The target is RecR from Psychrobacter, a bacterial protein involved in recombinational DNA repair; the sequence used here may cover just one domain. The site is made mostly of loops, with a few helical residues, and is rich in charged side chains. The binder is a nanobody (VHH).

Target sequence: MALHLLSKKRPQGMALAQALDEAMRDIVECQRCHSFSDEAVCPLCQDPRRDDGLLCVVETAADVMAIEQTAGYRGRYFVLGGHLSPIDGISADDLNIDQLVWRVKQEPVEEIILATGTTVEGQTTAHFISEAVSRHVNKVTRLAQGDTDGRRA

Starting nanobody: QVKLQQSGGGLVQPGGSLRLSCAASESIDYYIYMGWYRQAPGNQRELVATISRKGYTKYADSVKGRFTISRDNAKNTVYLQMNNLEPGDTAVYYCNLKIVSKTGGLENYWGQGTQVTVSS

Numbering runs sequentially along each chain, not by an antibody scheme. The site takes in the target's Gln31 and Arg32, much of Glu39 to Gly53 and Val104 to Glu110, and His136.

All structures and binding outcomes here are computed, not measured. At each step, a script mutates the incumbent, the best design so far.

## Step 1: I51V, T57Y and K102L

Which is predicted to bind more tightly, the incumbent or its I51V, T57Y and K102L variant?

Result: The incumbent, by a wide margin.

The binder's Ile51 and Thr57, in CDR2, only graze target Pro108. Lys102 in CDR3 rests against target Gln46 and forms backbone hydrogen bonds with Ala40 and Val41. The variant cannot be placed reliably on the target, and the loss cannot be assigned to any one mutation.

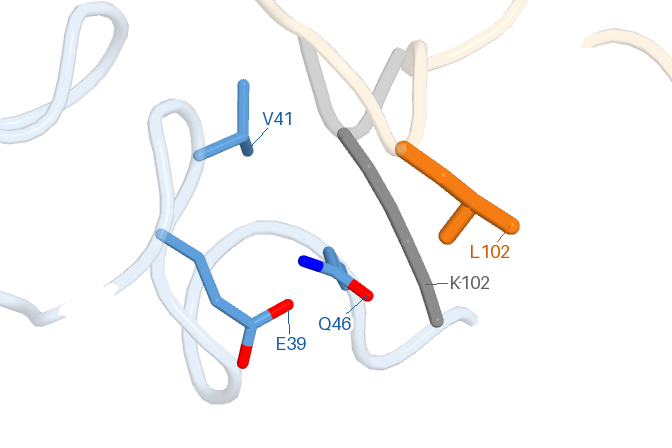
K102L near target Glu39, Val41 and Gln46, with the old side chain in gray, the new one in orange and target residues in blue. Here and below, any dashes link polar atoms that lie close in one sampled model; the description keeps to bonds found in a majority of the models.

## Step 2: Y56K

Is predicted binding preserved in the Y56K variant?

Result: No, it is greatly reduced.

Tyr56 in CDR2 hydrogen-bonds to target Asp51 and lies against that residue, Gly53, Pro108 and Glu110. Lysine might seem a natural partner for the two acids, yet no convincing complex emerges. The broad ring and its hydroxyl probably offer a fit that positive charge cannot replace.

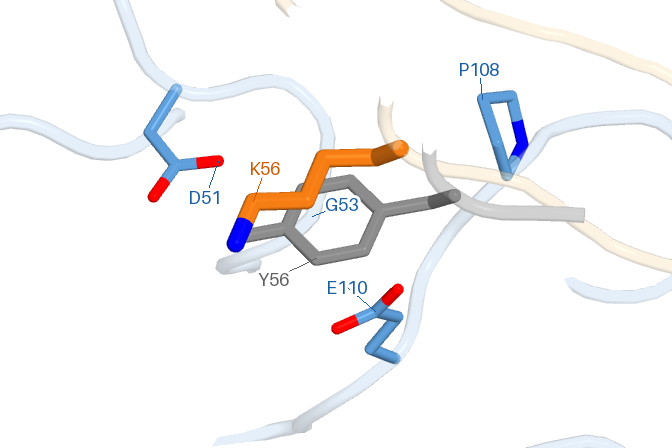
Y56K beside target Asp51, Gly53, Pro108 and Glu110.

## Step 3: R53G, Y56I and L106V

With R53G, Y56I and L106V, is modelled binding tightened or loosened?

Result: Loosened a great deal, by the look of it.

In CDR2, Arg53 hydrogen-bonds to the backbone of target Pro48, while Tyr56 bridges the Asp51 and Pro108 loops. Leu106 in CDR3 leans on target Arg32. All three replacements are smaller and may leave gaps, but there is no dependable pose to show which matters.

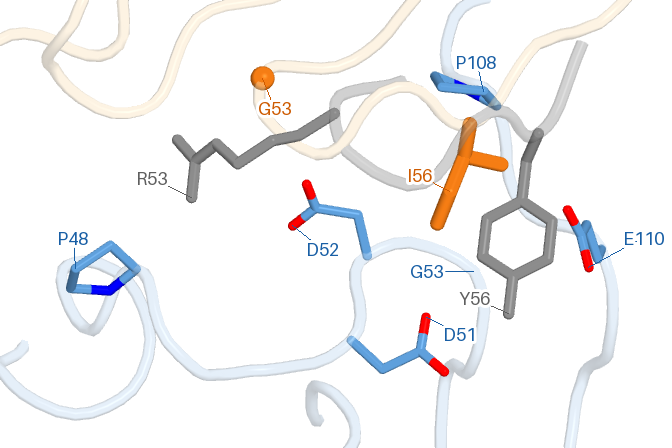
Y56I and R53G near target Pro48, Asp51, Asp52 and Pro108.

## Step 4: K58P

Would you expect K58P to help the nanobody engage RecR?

Result: No, it is predicted to hinder engagement severely.

Lys58 in CDR2 runs along target Lys105 to Pro108 and hydrogen-bonds to the backbones of Val104 and His136. Proline has neither the reach nor the amino group for this, and it may also distort the binder's backbone. The variant finds no clear binding position.

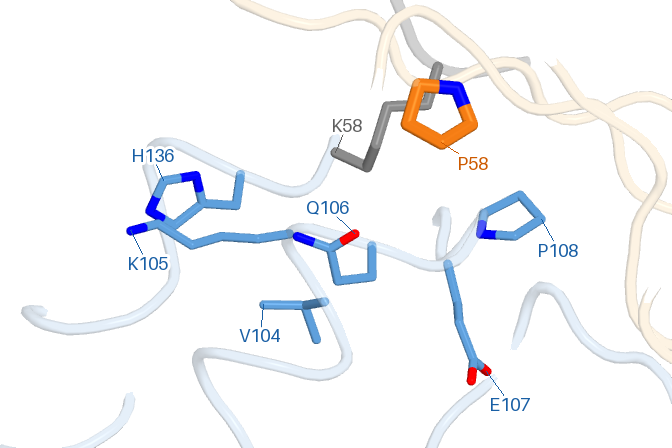
K58P with target Val104 to Pro108 and His136.

## Step 5: Y33R, V100Y and G105V

Suppose Y33R, V100Y and G105V are introduced. What happens to binding?

Result: It is expected to weaken sharply.

Tyr33 in CDR1 sits against target Asp52, Glu107 and Pro108, hydrogen-bonding to the glutamate. In CDR3, Val100 touches target Val41 and Gln46, and the Gly105 backbone bonds to target Gln31. Losing the ring or crowding CDR3 could each explain why no reliable complex appears.

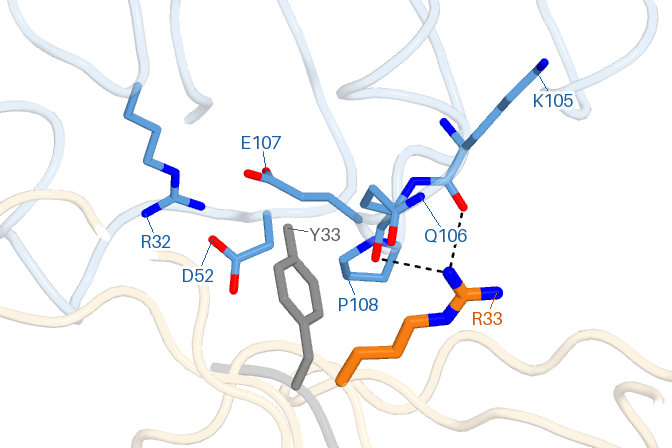
Y33R among target Arg32, Asp52, Glu107 and Pro108.

## Step 6: Y33R

Going by predicted binding, would you regret ordering Y33R alone?

Result: Probably; computed binding gets much worse.

This mutation is enough to lose a trustworthy pose, though that does not clear the other two from step 5. Arginine could in principle pair with target Asp52 or Glu107, but it seems a poor substitute for the packing of the tyrosine ring.

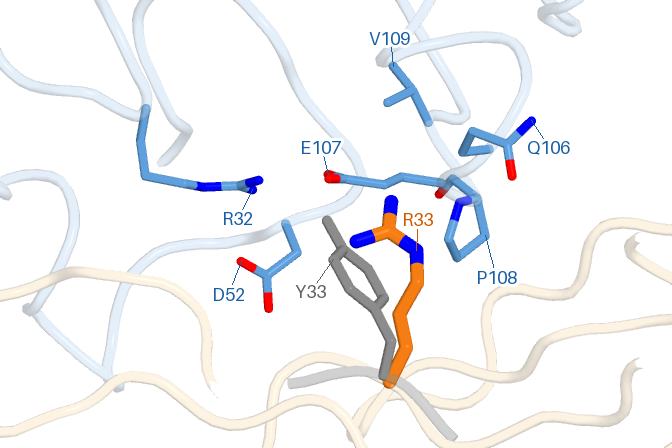
Y33R, with the variant laid onto the earlier design's pose, near target Arg32, Asp52, Glu107 and Pro108.

## Step 7: Y56V

Compare the Y56V variant with the incumbent: which has the tighter modelled binding?

Result: The incumbent does, by far.

Valine is hydrophobic, but it cannot hydrogen-bond to target Asp51 through its side chain and is probably too short to span the gap to Pro108. The variant has no well-defined pose, suggesting that a nonpolar group alone is not enough here.

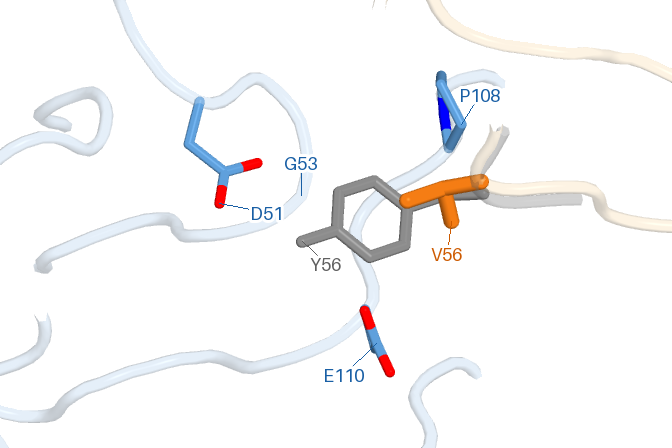
Y56V facing target Asp51, Gly53, Pro108 and Glu110.

## Step 8: V100S, T103S and L106Y

Does binding hold up with V100S, T103S and L106Y?

Result: No, it is predicted to fall steeply.

All three lie in CDR3. Val100 meets target Val41 and Gln46, Thr103 brushes target Gln31 and Ala40, and Leu106 rests on target Arg32. Serine at 100 gives up nonpolar surface, while tyrosine at 106 needs more room. Either could hurt, but the variant cannot be positioned with confidence and the effects remain entangled.

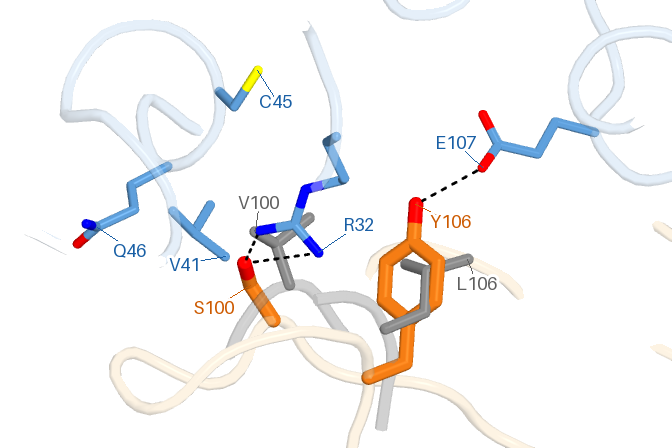
V100S and L106Y near target Arg32, Val41 and Gln46.

## Step 9: Y30N

Does Y30N tighten or loosen predicted binding?

Result: It appears to tighten it, and this variant becomes the incumbent.

Neither tyrosine nor asparagine at this CDR1 position holds a lasting contact with the target in this comparison. Elsewhere, the binder's Lys102 stops packing against target Gln46. The contacts do not explain the gain.

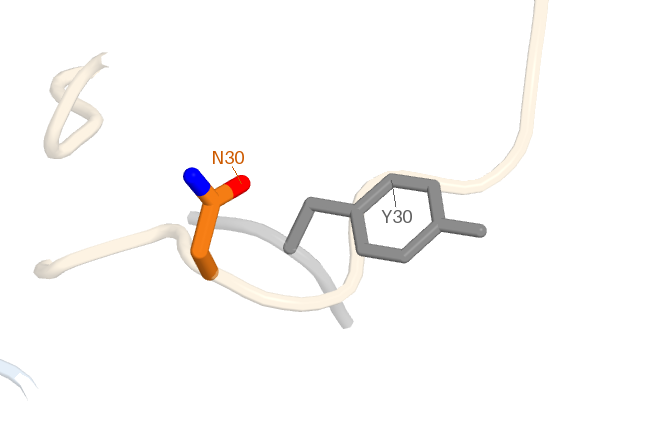
Y30N, with the old binder laid onto the new pose and no target residue close enough to draw.

## Step 10: T57S

Should T57S help the binder engage its target?

Result: No, it is expected to hinder engagement, so Thr57 stays.

This CDR2 position makes only glancing contact with target Pro108, before and after. With no visible change at the interface, one possibility is that threonine's branched side chain helps hold its neighbours Tyr56 and Lys58 in place.

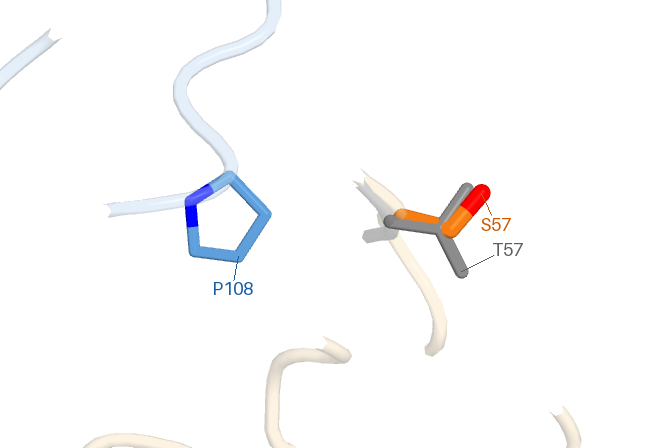
T57S next to target Pro108.

## Step 11: S52A, R53G and Y56R

What would happen to binding if S52A, R53G and Y56R went in together?

Result: It would be far weaker, according to the prediction.

The binder's Ser52 touches target Pro108 and hydrogen-bonds to Asp52. Arg53 lies against target Pro48 and bonds to Asp52 through its own backbone, while Tyr56 bonds to target Asp51. The mutations remove two hydroxyls and much of CDR2's packing surface, leaving no credible pose. Their separate costs are unknown.

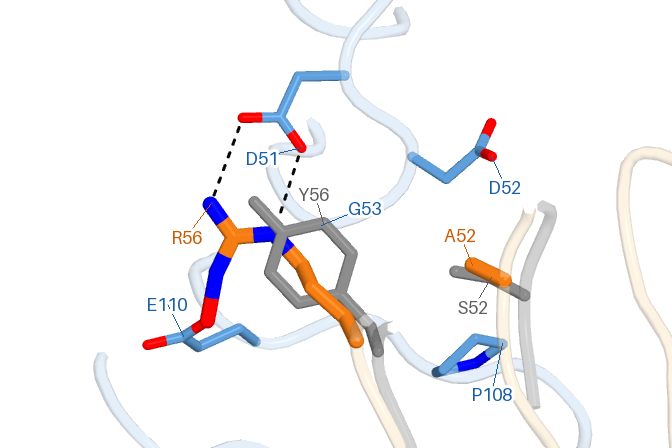
Y56R and S52A beside target Asp51, Asp52 and Pro108.

## Step 12: Y56N

Is Y56N an order you would regret, as far as binding goes?

Result: Probably; predicted binding is much poorer.

Asparagine still touches target Pro108, but loses the hydrogen bond to Asp51 and the packing against Asp51, Asp52, Gly53 and Glu110. Charged, nonpolar and small polar replacements have now each fared badly on their own, which points to a need for tyrosine's combination of ring, reach and hydroxyl.

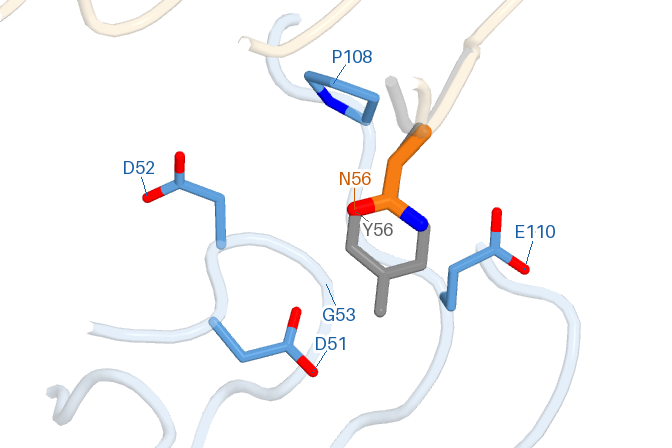
Y56N with target Asp51, Asp52, Gly53, Pro108 and Glu110.

## Step 13: K54R, V100I and G104A

Which is expected to bind more tightly, the incumbent or the K54R, V100I and G104A variant?

Result: The variant, which takes over as the incumbent.

In CDR2, Lys54 contacts target Asp52, including a hydrogen bond from its backbone. Arg54 lies against both Asp51 and Asp52 and hydrogen-bonds to the backbone of target Arg49, a plausible use of arginine's multiple donors on an acidic loop.

In CDR3, Ile100 keeps valine's contact with target Val41 but not Gln46. Ala104 skims target Gln31 as well as the Ala40 that glycine brushes, and Lys102 picks up a backbone hydrogen bond with that alanine. The credit belongs to the three mutations as a group.

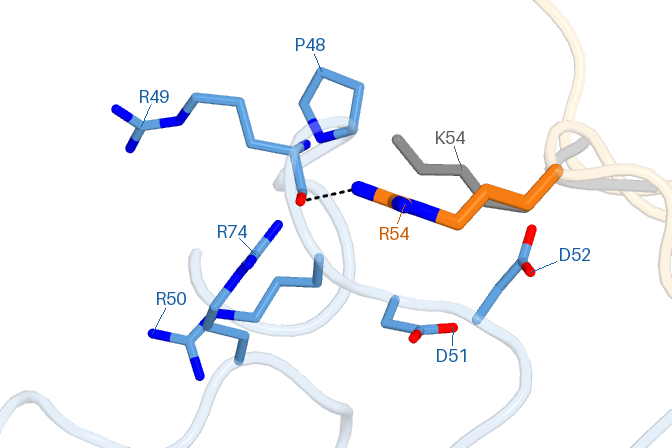
K54R along the target loop from Pro48 to Asp52.

## Step 14: K98F

Is modelled binding preserved with K98F?

Result: Preserved and improved, so K98F is carried forward.

Lys98 in CDR3 has no consistent target contact, and Phe98 only just reaches target Arg32. More happens elsewhere: binder Ile32 settles against Arg32, Tyr33 gains contact with target Gln106, and framework Tyr37 hydrogen-bonds to that glutamine. In exchange, Tyr33 gives up its bond to target Glu107 and its contact with Pro108, and binder Leu47 leaves Gln106.

The benefit may come from this rearrangement, or from removing a positive charge near Arg32.

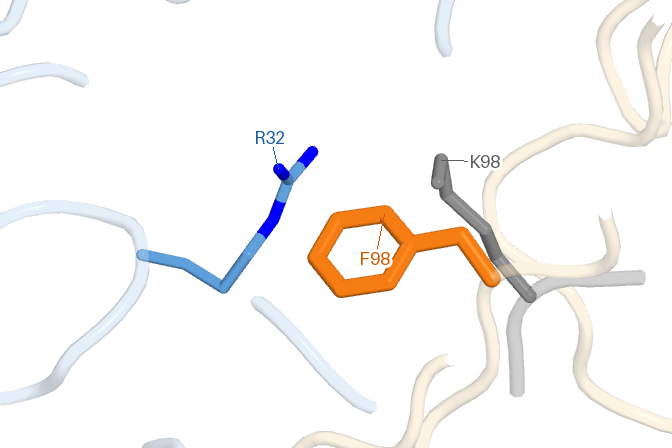
K98F near target Arg32.

## Step 15: T103G

With T103G, is computed binding tighter or looser?

Result: Seemingly neither, and the incumbent keeps Thr103.

Neither residue at this CDR3 position stays in touch with the target, so removing the side chain apparently costs little and gains little.

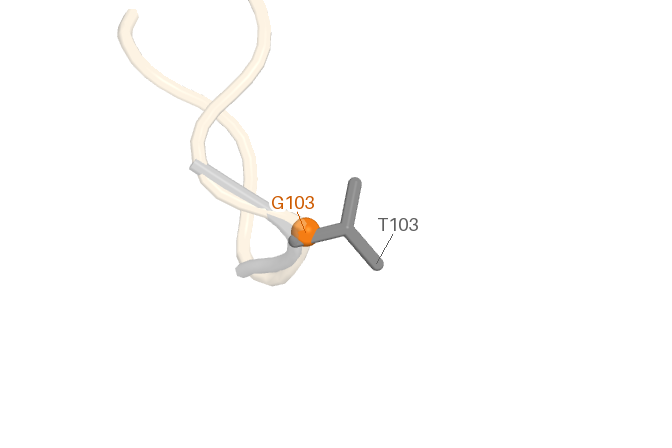
T103G, with no target residue near enough to show.

## Step 16: I99R

Would you expect I99R to aid engagement?

Result: No, it is predicted to be a major hindrance.

Neither isoleucine nor arginine at this CDR3 position makes persistent target contact, yet the interface shifts. Binder Ile32 moves from target Arg32 to Asp52, and Tyr33 from target Gln106 to Pro108, which Thr50 now touches too. Binder Ser52 loses its hydrogen bond to Asp52. Ile99 may support the binding loops in a way that a long, charged side chain cannot.

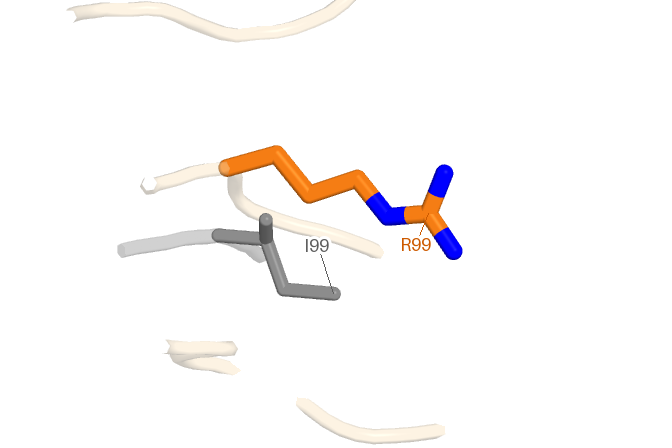
I99R, with no target residue within drawing range.

## Step 17: T50R

Suppose the binder takes on T50R. How does binding respond?

Result: It is expected to weaken greatly, and the incumbent stands.

Thr50 in CDR2 hydrogen-bonds to the backbone of target Gln106. A short side chain reaching the target's backbone implies a close fit, probably too close for arginine. No convincing pose is found for the variant.

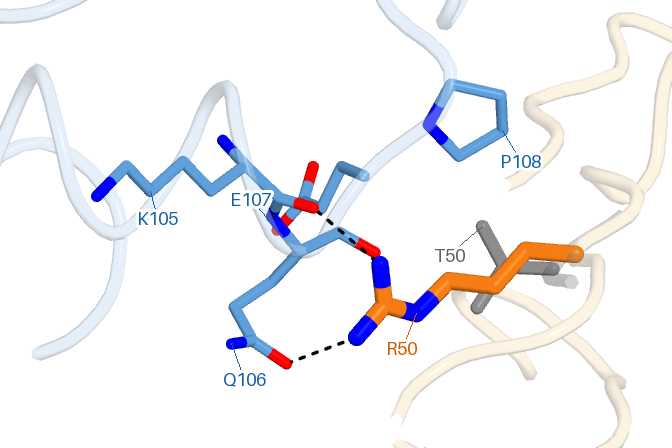
T50R opposite target Lys105, Gln106, Glu107 and Pro108.

## The final design

The best design is the one from step 14, carrying Y30N, K54R, K98F, V100I and G104A. It is predicted to bind far better than the starting nanobody, and its interface is modelled with confidence.

Final sequence: QVKLQQSGGGLVQPGGSLRLSCAASESIDNYIYMGWYRQAPGNQRELVATISRRGYTKYADSVKGRFTISRDNAKNTVYLQMNNLEPGDTAVYYCNLFIISKTAGLENYWGQGTQVTVSS

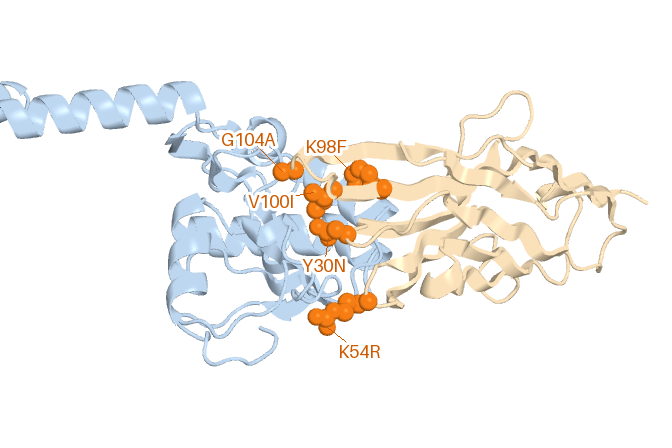
The whole final complex, with the target in pale blue, the binder in pale orange and side chains that differ from the start as orange spheres.

## What RecR wants from a binder

The predictions favor a CDR2 that grips the target's acidic Asp51 loop and the stretch around Pro108 at once. Tyr56 spans the two and has the strongest evidence behind it. Around it, the small hydroxyl-bearing Thr50 and Ser52 bond to the target's Gln106 backbone and Asp52, respectively. The long, basic Arg53, Arg54 and Lys58 reach the target, the last two bonding to its backbone.

Beyond CDR2, they favor tyrosine at 33, against target Gln106 and Glu107, and phenylalanine over lysine at 98. In the final model, the binder's nonpolar Ile32, Ile100, Ala104 and Leu106 cover the patch around target Arg32 and Val41. Binder Tyr37 bonds to Gln106, and Asn30 to the backbone of target Gln46, a contact not seen when that mutation first enters.

The predictions argue against replacing Tyr56, putting arginine at binder positions 33, 50 or 99, or placing proline at 58. Nearby acids do not make positive charge a substitute for a well-fitted ring. They also favor keeping Thr57 and Ile99, which seem to matter despite having little or no contact with RecR.